# Side-chain replacements in a minibinder against CheW

An isoleucine on a strand of the chemotaxis protein CheW from Motiliproteus formed the hub of the site studied here, which was flanked by charged side chains. The starting design was a 79-residue minibinder. All structures and changes in binding were predicted by computation, and none was measured.

Target sequence: MHSAAAAERWISFNVGRETYAQPISAVKEVIPYTETVPVPGAPSCVDGILNVRGEVITVLCGAALFSPEDRGPEANWRIVILDTAHGHVGVSVDAVSEIVNLEREQIQPVEHGQNQELVVGTAPHGDQLLVLVDLHGYCERAGAEKSGVAAG

Starting design: SEISVEVEKELNKFPEVKEKVKKLEEKLKEEFEKSKKGKENSQKYEEDIEDEDGKGFFGLWFFYFDKDGKPEVELFILQ

Predicted complex (target, then binder):
């Protein structure tokens, strides 16, 4: 006897006018945005570094990842912190919005043509389309490349 | 964020659930404050909260310390 398929809970966030979502299980913390310390020579997707209660983390810029036309109000900006094998990594976003239950049947997967896909699918939610992303996997792969572990 | 205004409007529709959420939040914030010098200085907390009729919310709290060291919380809910 099979157990019932479990819906997964996602947390939605905005970058510009688009709404994205990430599984709640992948999110360690959400904190208000604060100015980062620039890192000379870092890739353009890196906003900077931040000291979060004694831990130094790298903060990626969500706007650089998703290339929106406009940004939402800075007062609503947040940093979503992920726990990766290479340490904690933050991703700045324009707002964190709501929790959404998604059944597997609601998710339209995207076709994978490249091995660095950030977007994993879409799902309807109210009048909107949620763009489902794997920030955790993205940050894991980015960290592995910088450490040289995935040389090949 | 000011999406918390929207959350409060939804909670107001269910006063018993709102009161349970408020009590839980106060308890967790106090526990979080006591952990200020502990191993983890921030916490994510998840809980399903129901009234006597079985109506309720899934709640998701993110606790953090602001720049002055004061404990703060951001709450998201799902009906």

That isoleucine, target I99, lay against binder F58, L60, F76 and L78. Binder F62 and Y64 covered the target strand around V30, while binder D48 and E74 formed salt bridges with target R9 and R78, respectively. Each round applied replacements to the best design so far, the current lead.

## 1. N41->F/K44->A/I77->M

N41->F/K44->A/I77->M proved a heavy loser for predicted binding, with no reliable pose. On the binder's first strand, K44 had hydrogen-bonded to the backbone of target I24 and V27, which an alanine side chain cannot do. Loop residue N41 had no stable contact and I77 only grazed target I99, making K44->A the likeliest, though unproven, cause.

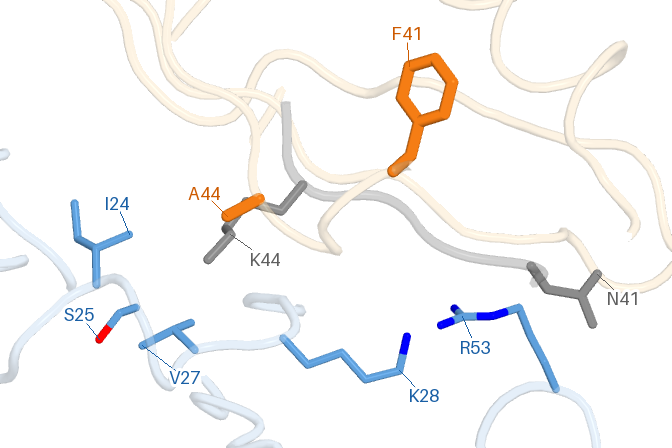
K44->A and N41->F near target I24, V27 and R53, with old side chains in gray, new ones in orange and target residues in blue. Here and below, any dashes link polar atoms that lie close in one sampled model; some don't hold up in repeat predictions, and the text doesn't count them.

## 2. L60->Q

For L60->Q, the direction of predicted binding was sharply downward, and the complex could not be modelled with confidence. L60, on the binder's second strand, had rested against target I24 and I99. A polar amide was probably ill suited to burial between these isoleucines.

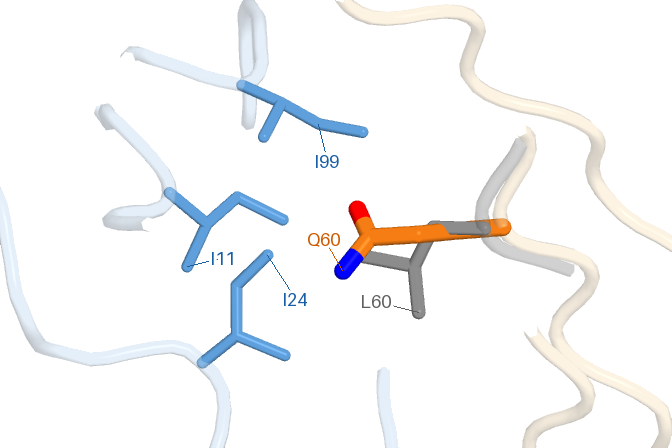
L60->Q near target I11, I24 and I99, with the variant laid onto the earlier pose.

## 3. F58->M

Benchmarked against the current lead, the F58->M variant ranked far lower for predicted binding and had no dependable pose. On the second strand, binder F58 had contacted target R9, I24 and I99. Methionine is also hydrophobic, so the loss suggested a need for the ring's broad, rigid face.

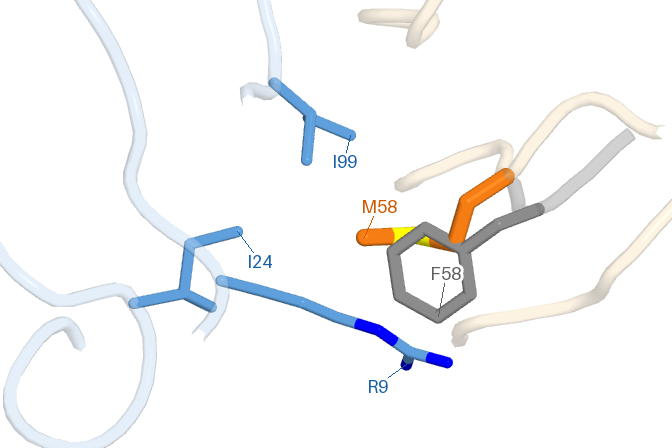
F58->M beside target R9, I24 and I99.

## 4. F62->M

F62->M was a major setback for modelled binding and left the pose uncertain. Further along the same binder strand, F62 had spanned target I11, V27, E29 and V30. A narrower, more flexible side chain presumably could not fill that space.

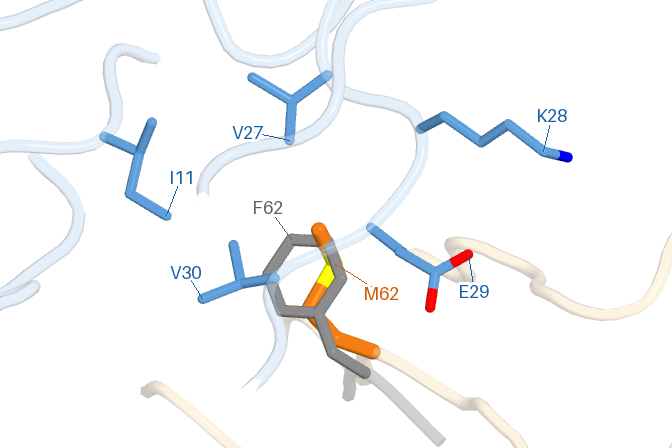
F62->M among target I11, V27, E29 and V30.

## 5. E6->Q/E74->D

With E6->Q/E74->D, predicted binding moved upward, and the variant became the current lead. Binder position 6, in the first helix, had no lasting target contact in either form. On the third strand, D74 kept the salt bridge that E74 had made with target R78. The shorter acid may have held that pairing with less freedom of motion, but the contacts did not explain the gain or assign it to either replacement.

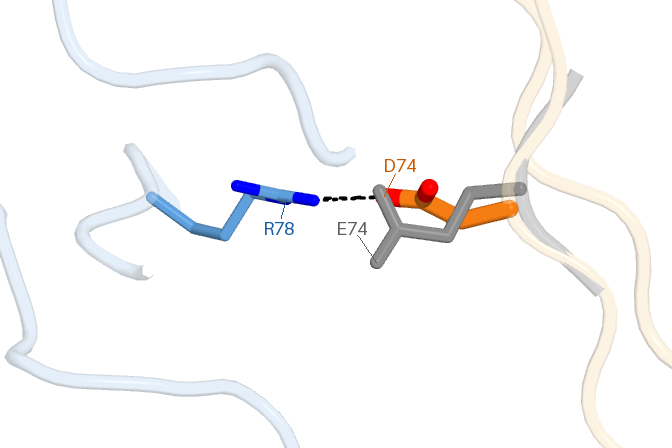
E74->D opposite target R78.

## 6. K44->Y/F76->H

Compared with the new lead, K44->Y/F76->H ranked far lower for computed binding, without a credible pose. Tyrosine removed the binder amine that had reached the backbone of target I24 and V27. Histidine put a smaller, more polar ring on the third strand, where F76 had lain against target I11, V96, S97 and I99. Either change could have been responsible.

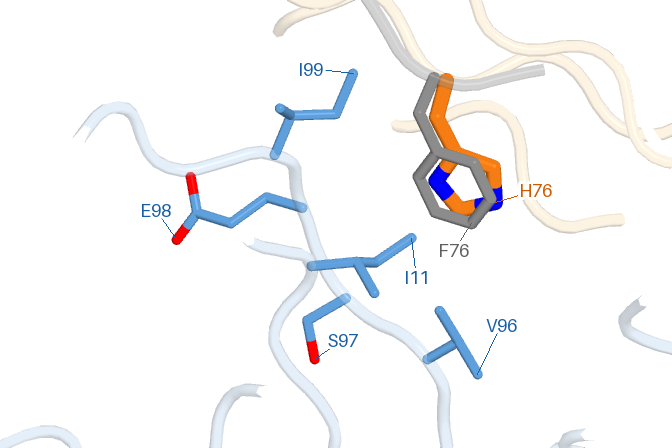
F76->H near target I11, V96, S97 and I99, with the variant laid onto the earlier pose.

## 7. Q43->K/K44->Y

Q43->K/K44->Y lost heavily in predicted binding, and no pose was assigned with confidence. Binder loop residue Q43 had merely brushed target E29, whereas K44 had bonded to the target backbone. The recurring losses implicated K44, although it had never been replaced alone. A lysine one position earlier did not rescue this variant.

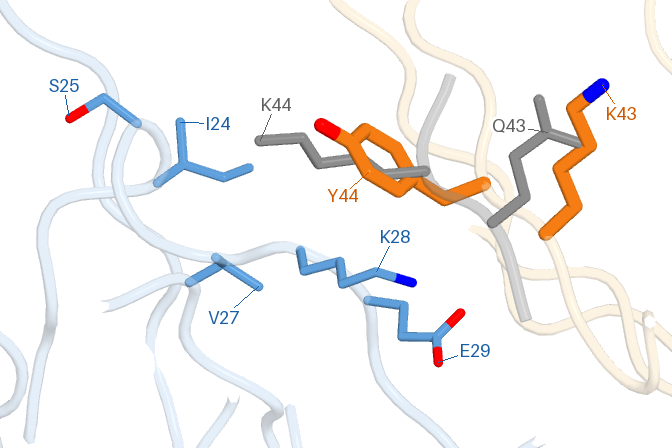
Q43->K and K44->Y near target I24, V27, K28 and E29.

## 8. G38->E/F76->Q

G38->E/F76->Q sent predicted binding steeply downward and yielded no reliable pose. Binder G38 had been marginally in touch with target R53, and replacing it may have restricted its loop. Glutamine removed the ring that had covered target I11, V96 and I99. This fitted a need for a large aromatic at binder position 76, without isolating it.

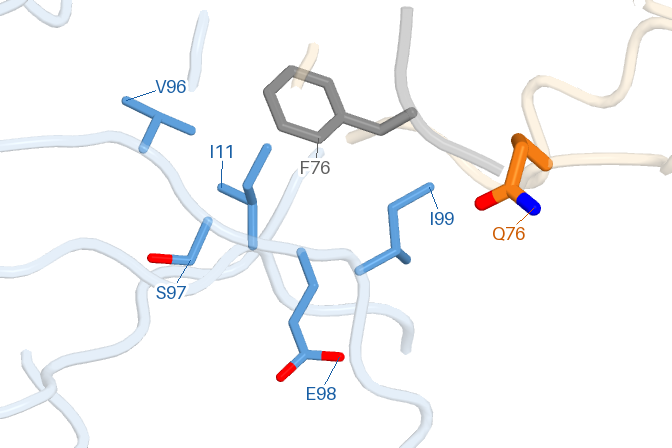
F76->Q near target I11, V96 and I99, with the variant laid onto the earlier pose.

## 9. S35->R/E40->D

Set against the current lead, S35->R/E40->D ranked lower for predicted binding. Binder position 35, in the second helix, stayed clear of the target. Loop residue E40 had sat near the like charge of target E29 and made a backbone hydrogen bond to target R53, and D40 did neither. Losing that bond may have outweighed any relief from repulsion, though R35 could also have contributed.

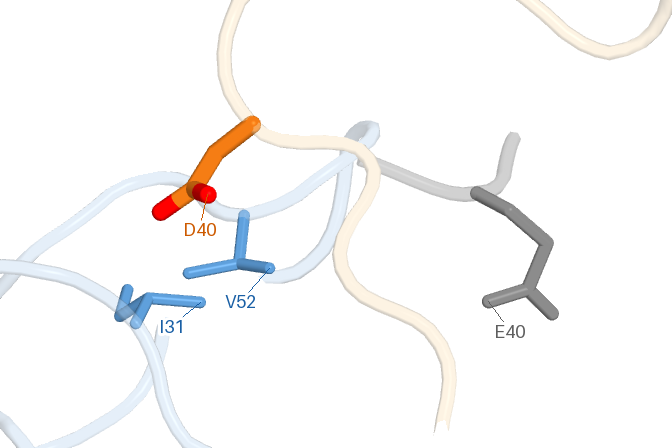
E40->D near target I31 and V52, with the old binder laid onto the new pose.

## 10. F62->L/Y64->M

F62->L/Y64->M came out far behind in modelled binding, with an unresolved pose. Binder F62 had covered target I11, V27, E29 and V30, and Y64 had lain against target I31 and P32. Both rings gave way to smaller nonpolar groups, again suggesting that hydrophobicity alone was insufficient on the second strand.

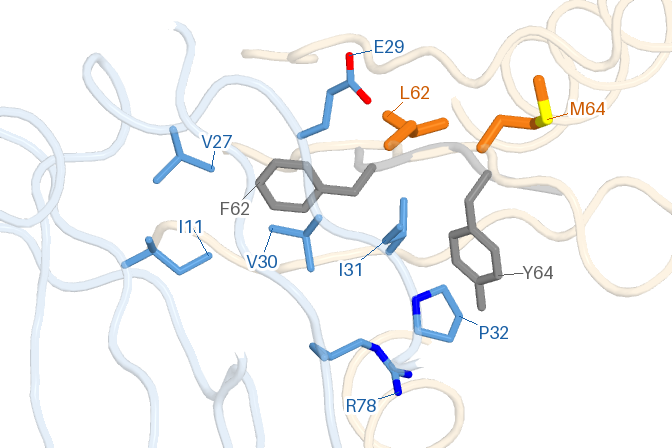
F62->L and Y64->M near target V27, V30, I31 and P32, with the variant laid onto the earlier pose.

## 11. Q43->G

For Q43->G, the predicted shift in binding was upward, and the replacement was carried forward. Binder Q43 had grazed target E29, while G43 lightly touched target K28, E29 and R53. Nearby, binder N41 gained a backbone hydrogen bond to R53. Glycine's small size and conformational freedom probably let the loop settle closer to the target.

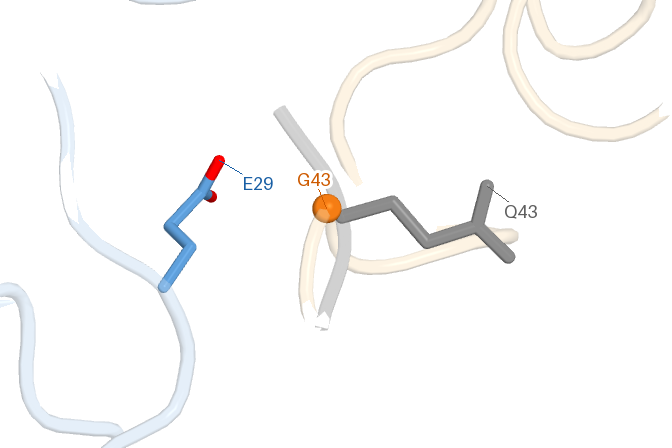
Q43->G beside target E29.

## 12. L60->M

Relative to the current lead, L60->M ranked lower for predicted binding. Methionine kept leucine's contacts with target I24 and I99, but contact with target I11 passed from binder F76 to F62. Together with round 2, this suggested that position 60 needed a nonpolar side chain and that branched leucine fitted more snugly.

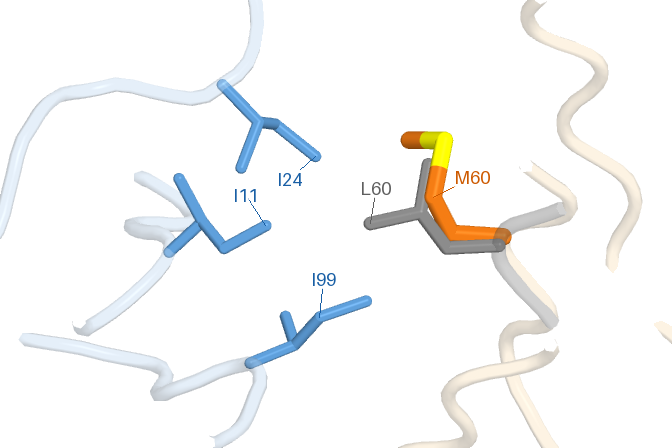
L60->M among target I11, I24 and I99.

## 13. Y64->V

Y64->V was a large loss for predicted binding and produced no trustworthy pose. Binder Y64 had rested on target I31 and P32, and aromatic rings often stack well against proline. Valine suits a strand but was probably too short to cover this patch.

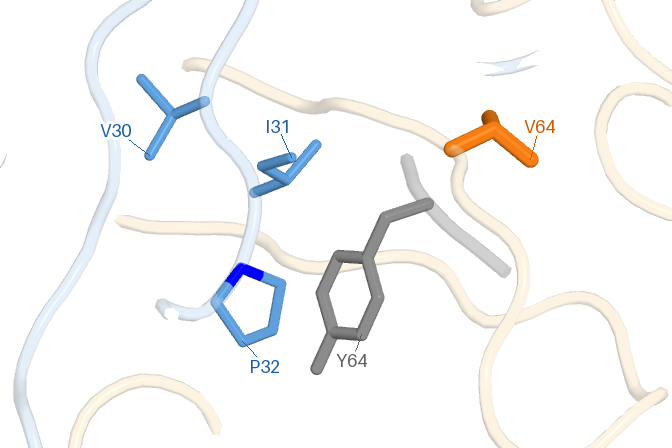
Y64->V near target V30, I31 and P32, with the variant laid onto the earlier pose.

## 14. E40->G/Y45->F/F76->Y

Under E40->G/Y45->F/F76->Y, computed binding rose, and the variant became the current lead. Binder E40 had by then no stable contact, whereas G40 made backbone hydrogen bonds to target K28 and E55. First-strand position 45 stayed out of contact. Binder Y76 no longer touched target E98, but retained I11, V96, S97 and I99 and added a hydrogen bond to the V96 backbone. The pliable loop and the new hydroxyl were both plausible contributors, and neither was tested alone.

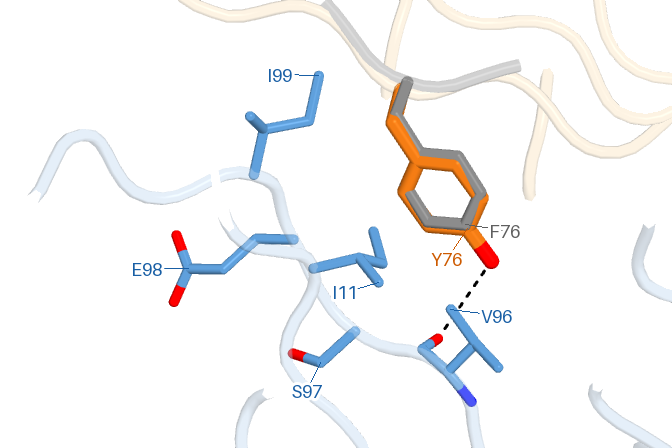
F76->Y among target I11, V96, S97, E98 and I99.

## 15. K44->R/I77->V/L78->S

Benchmarked against that lead, K44->R/I77->V/L78->S ranked far lower for predicted binding. Binder R44 preserved the bonds to the backbone of target I24 and V27, but leaned on K28 instead of V27. Binder V77 grazed target I99 as I77 had. On the third strand, S78 kept I99 but lacked leucine's contacts with target R9 and N101.

Elsewhere, binder F58 gained contact with target I24, while binder N41 and S42 lost hydrogen bonds to target R53 and K28, respectively. A disturbed loop, reduced coverage at position 78, or both could have explained the decline.

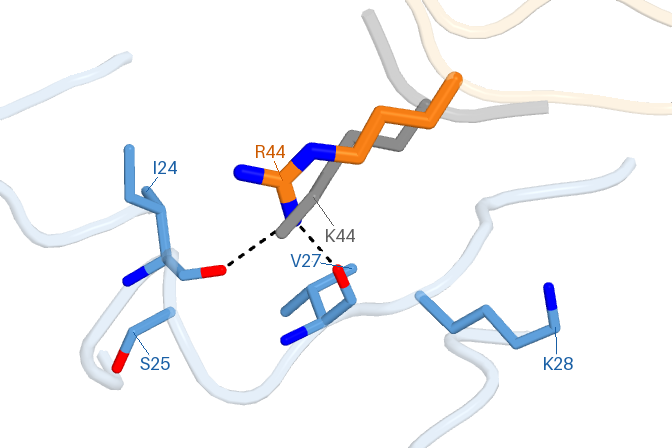
K44->R near target I24, S25, V27 and K28.

## 16. S4->P

S4->P proved very costly for predicted binding. Neither residue at this loop position near the binder's N-terminus made a stable target contact, so the contacts offered no explanation. Proline may have distorted the backbone leading into the first helix.

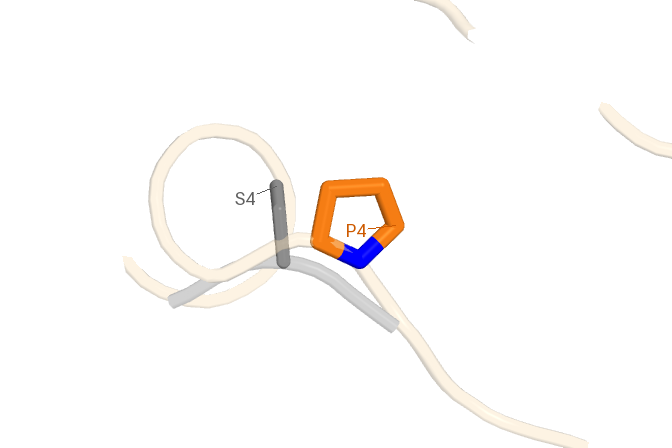
S4->P, with no target residue close enough to be drawn.

## 17. K36->L/K39->D

With K36->L/K39->D, predicted binding showed essentially no change, and the current lead was retained. In the binder loop, L36 gained a contact with target R53 that K36 had lacked, while D39 lost the faint contact of K39 with target E55. The effects may have been small or may have cancelled.

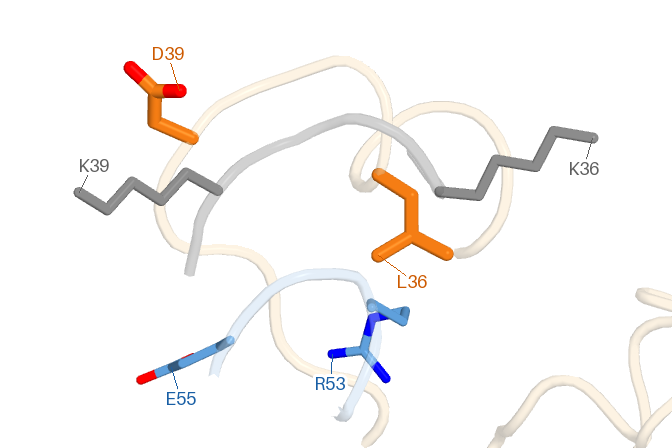
K36->L and K39->D near target R53 and E55.

## 18. Y76->E

Next to the current lead, Y76->E ranked far lower for modelled binding and lacked a convincing pose. Binder Y76 had covered target I11, V96, S97 and I99 and bonded to the V96 backbone. Glutamate removed the ring and placed a charge on a largely nonpolar patch near target E98, which was probably unfavorable.

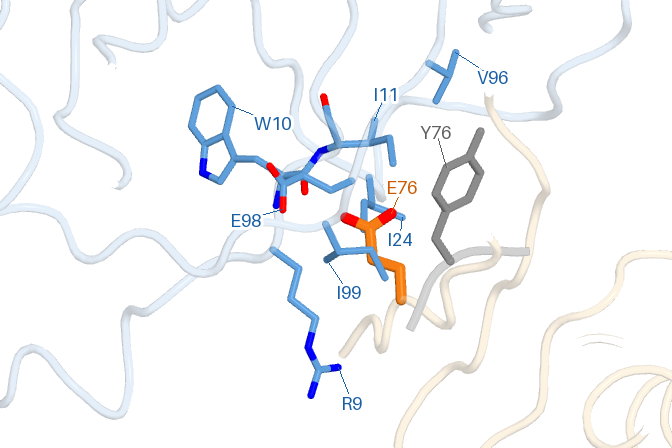
Y76->E near target I11, V96, E98 and I99, with the variant laid onto the earlier pose.

## Final design and preferences of the site

The best design came from round 14 and carried E6->Q/E40->G/Q43->G/Y45->F/E74->D/F76->Y. Its predicted binding far exceeded that of the start, and its interface was modelled with confidence.

Final design: SEISVQVEKELNKFPEVKEKVKKLEEKLKEEFEKSKKGKGNSGKFEEDIEDEDGKGFFGLWFFYFDKDGKPEVDLYILQ

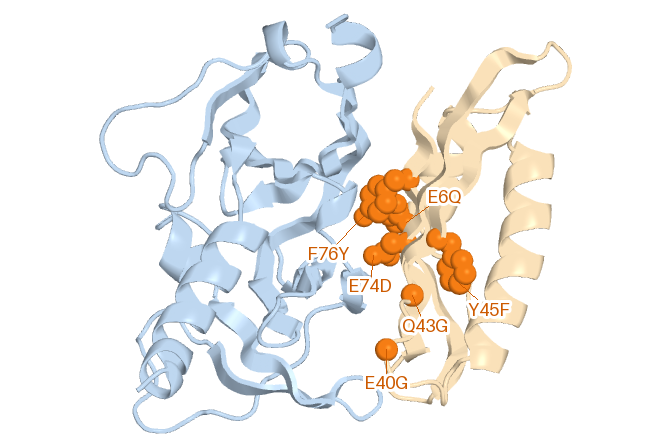
The final complex, with the target in pale blue, the binder in pale orange and side chains that differ from the start as orange spheres.

The predictions favored aromatic rings on the binder's second strand: F58 against target R9 and I99, F62 over V27, E29 and V30, and Y64 on I31 and P32. They preferred leucine at binder position 60, between target I24 and I99. Position 76 suited phenylalanine or tyrosine, the latter also reaching the target V96 backbone. Evidence for retaining binder K44 and L78 came only from combined replacements.

Around this core, the predictions favored a flexible binder loop, with glycine at 43 and possibly 40, whose backbone could bond to target K28, R53 and E55. Binder D48 and D74 paired with target R9 and R78, although D48 was never varied. The changes to avoid, by these predictions, were polar or charged residues in place of L60 or Y76, smaller side chains in place of the second-strand rings, and proline at binder position 4.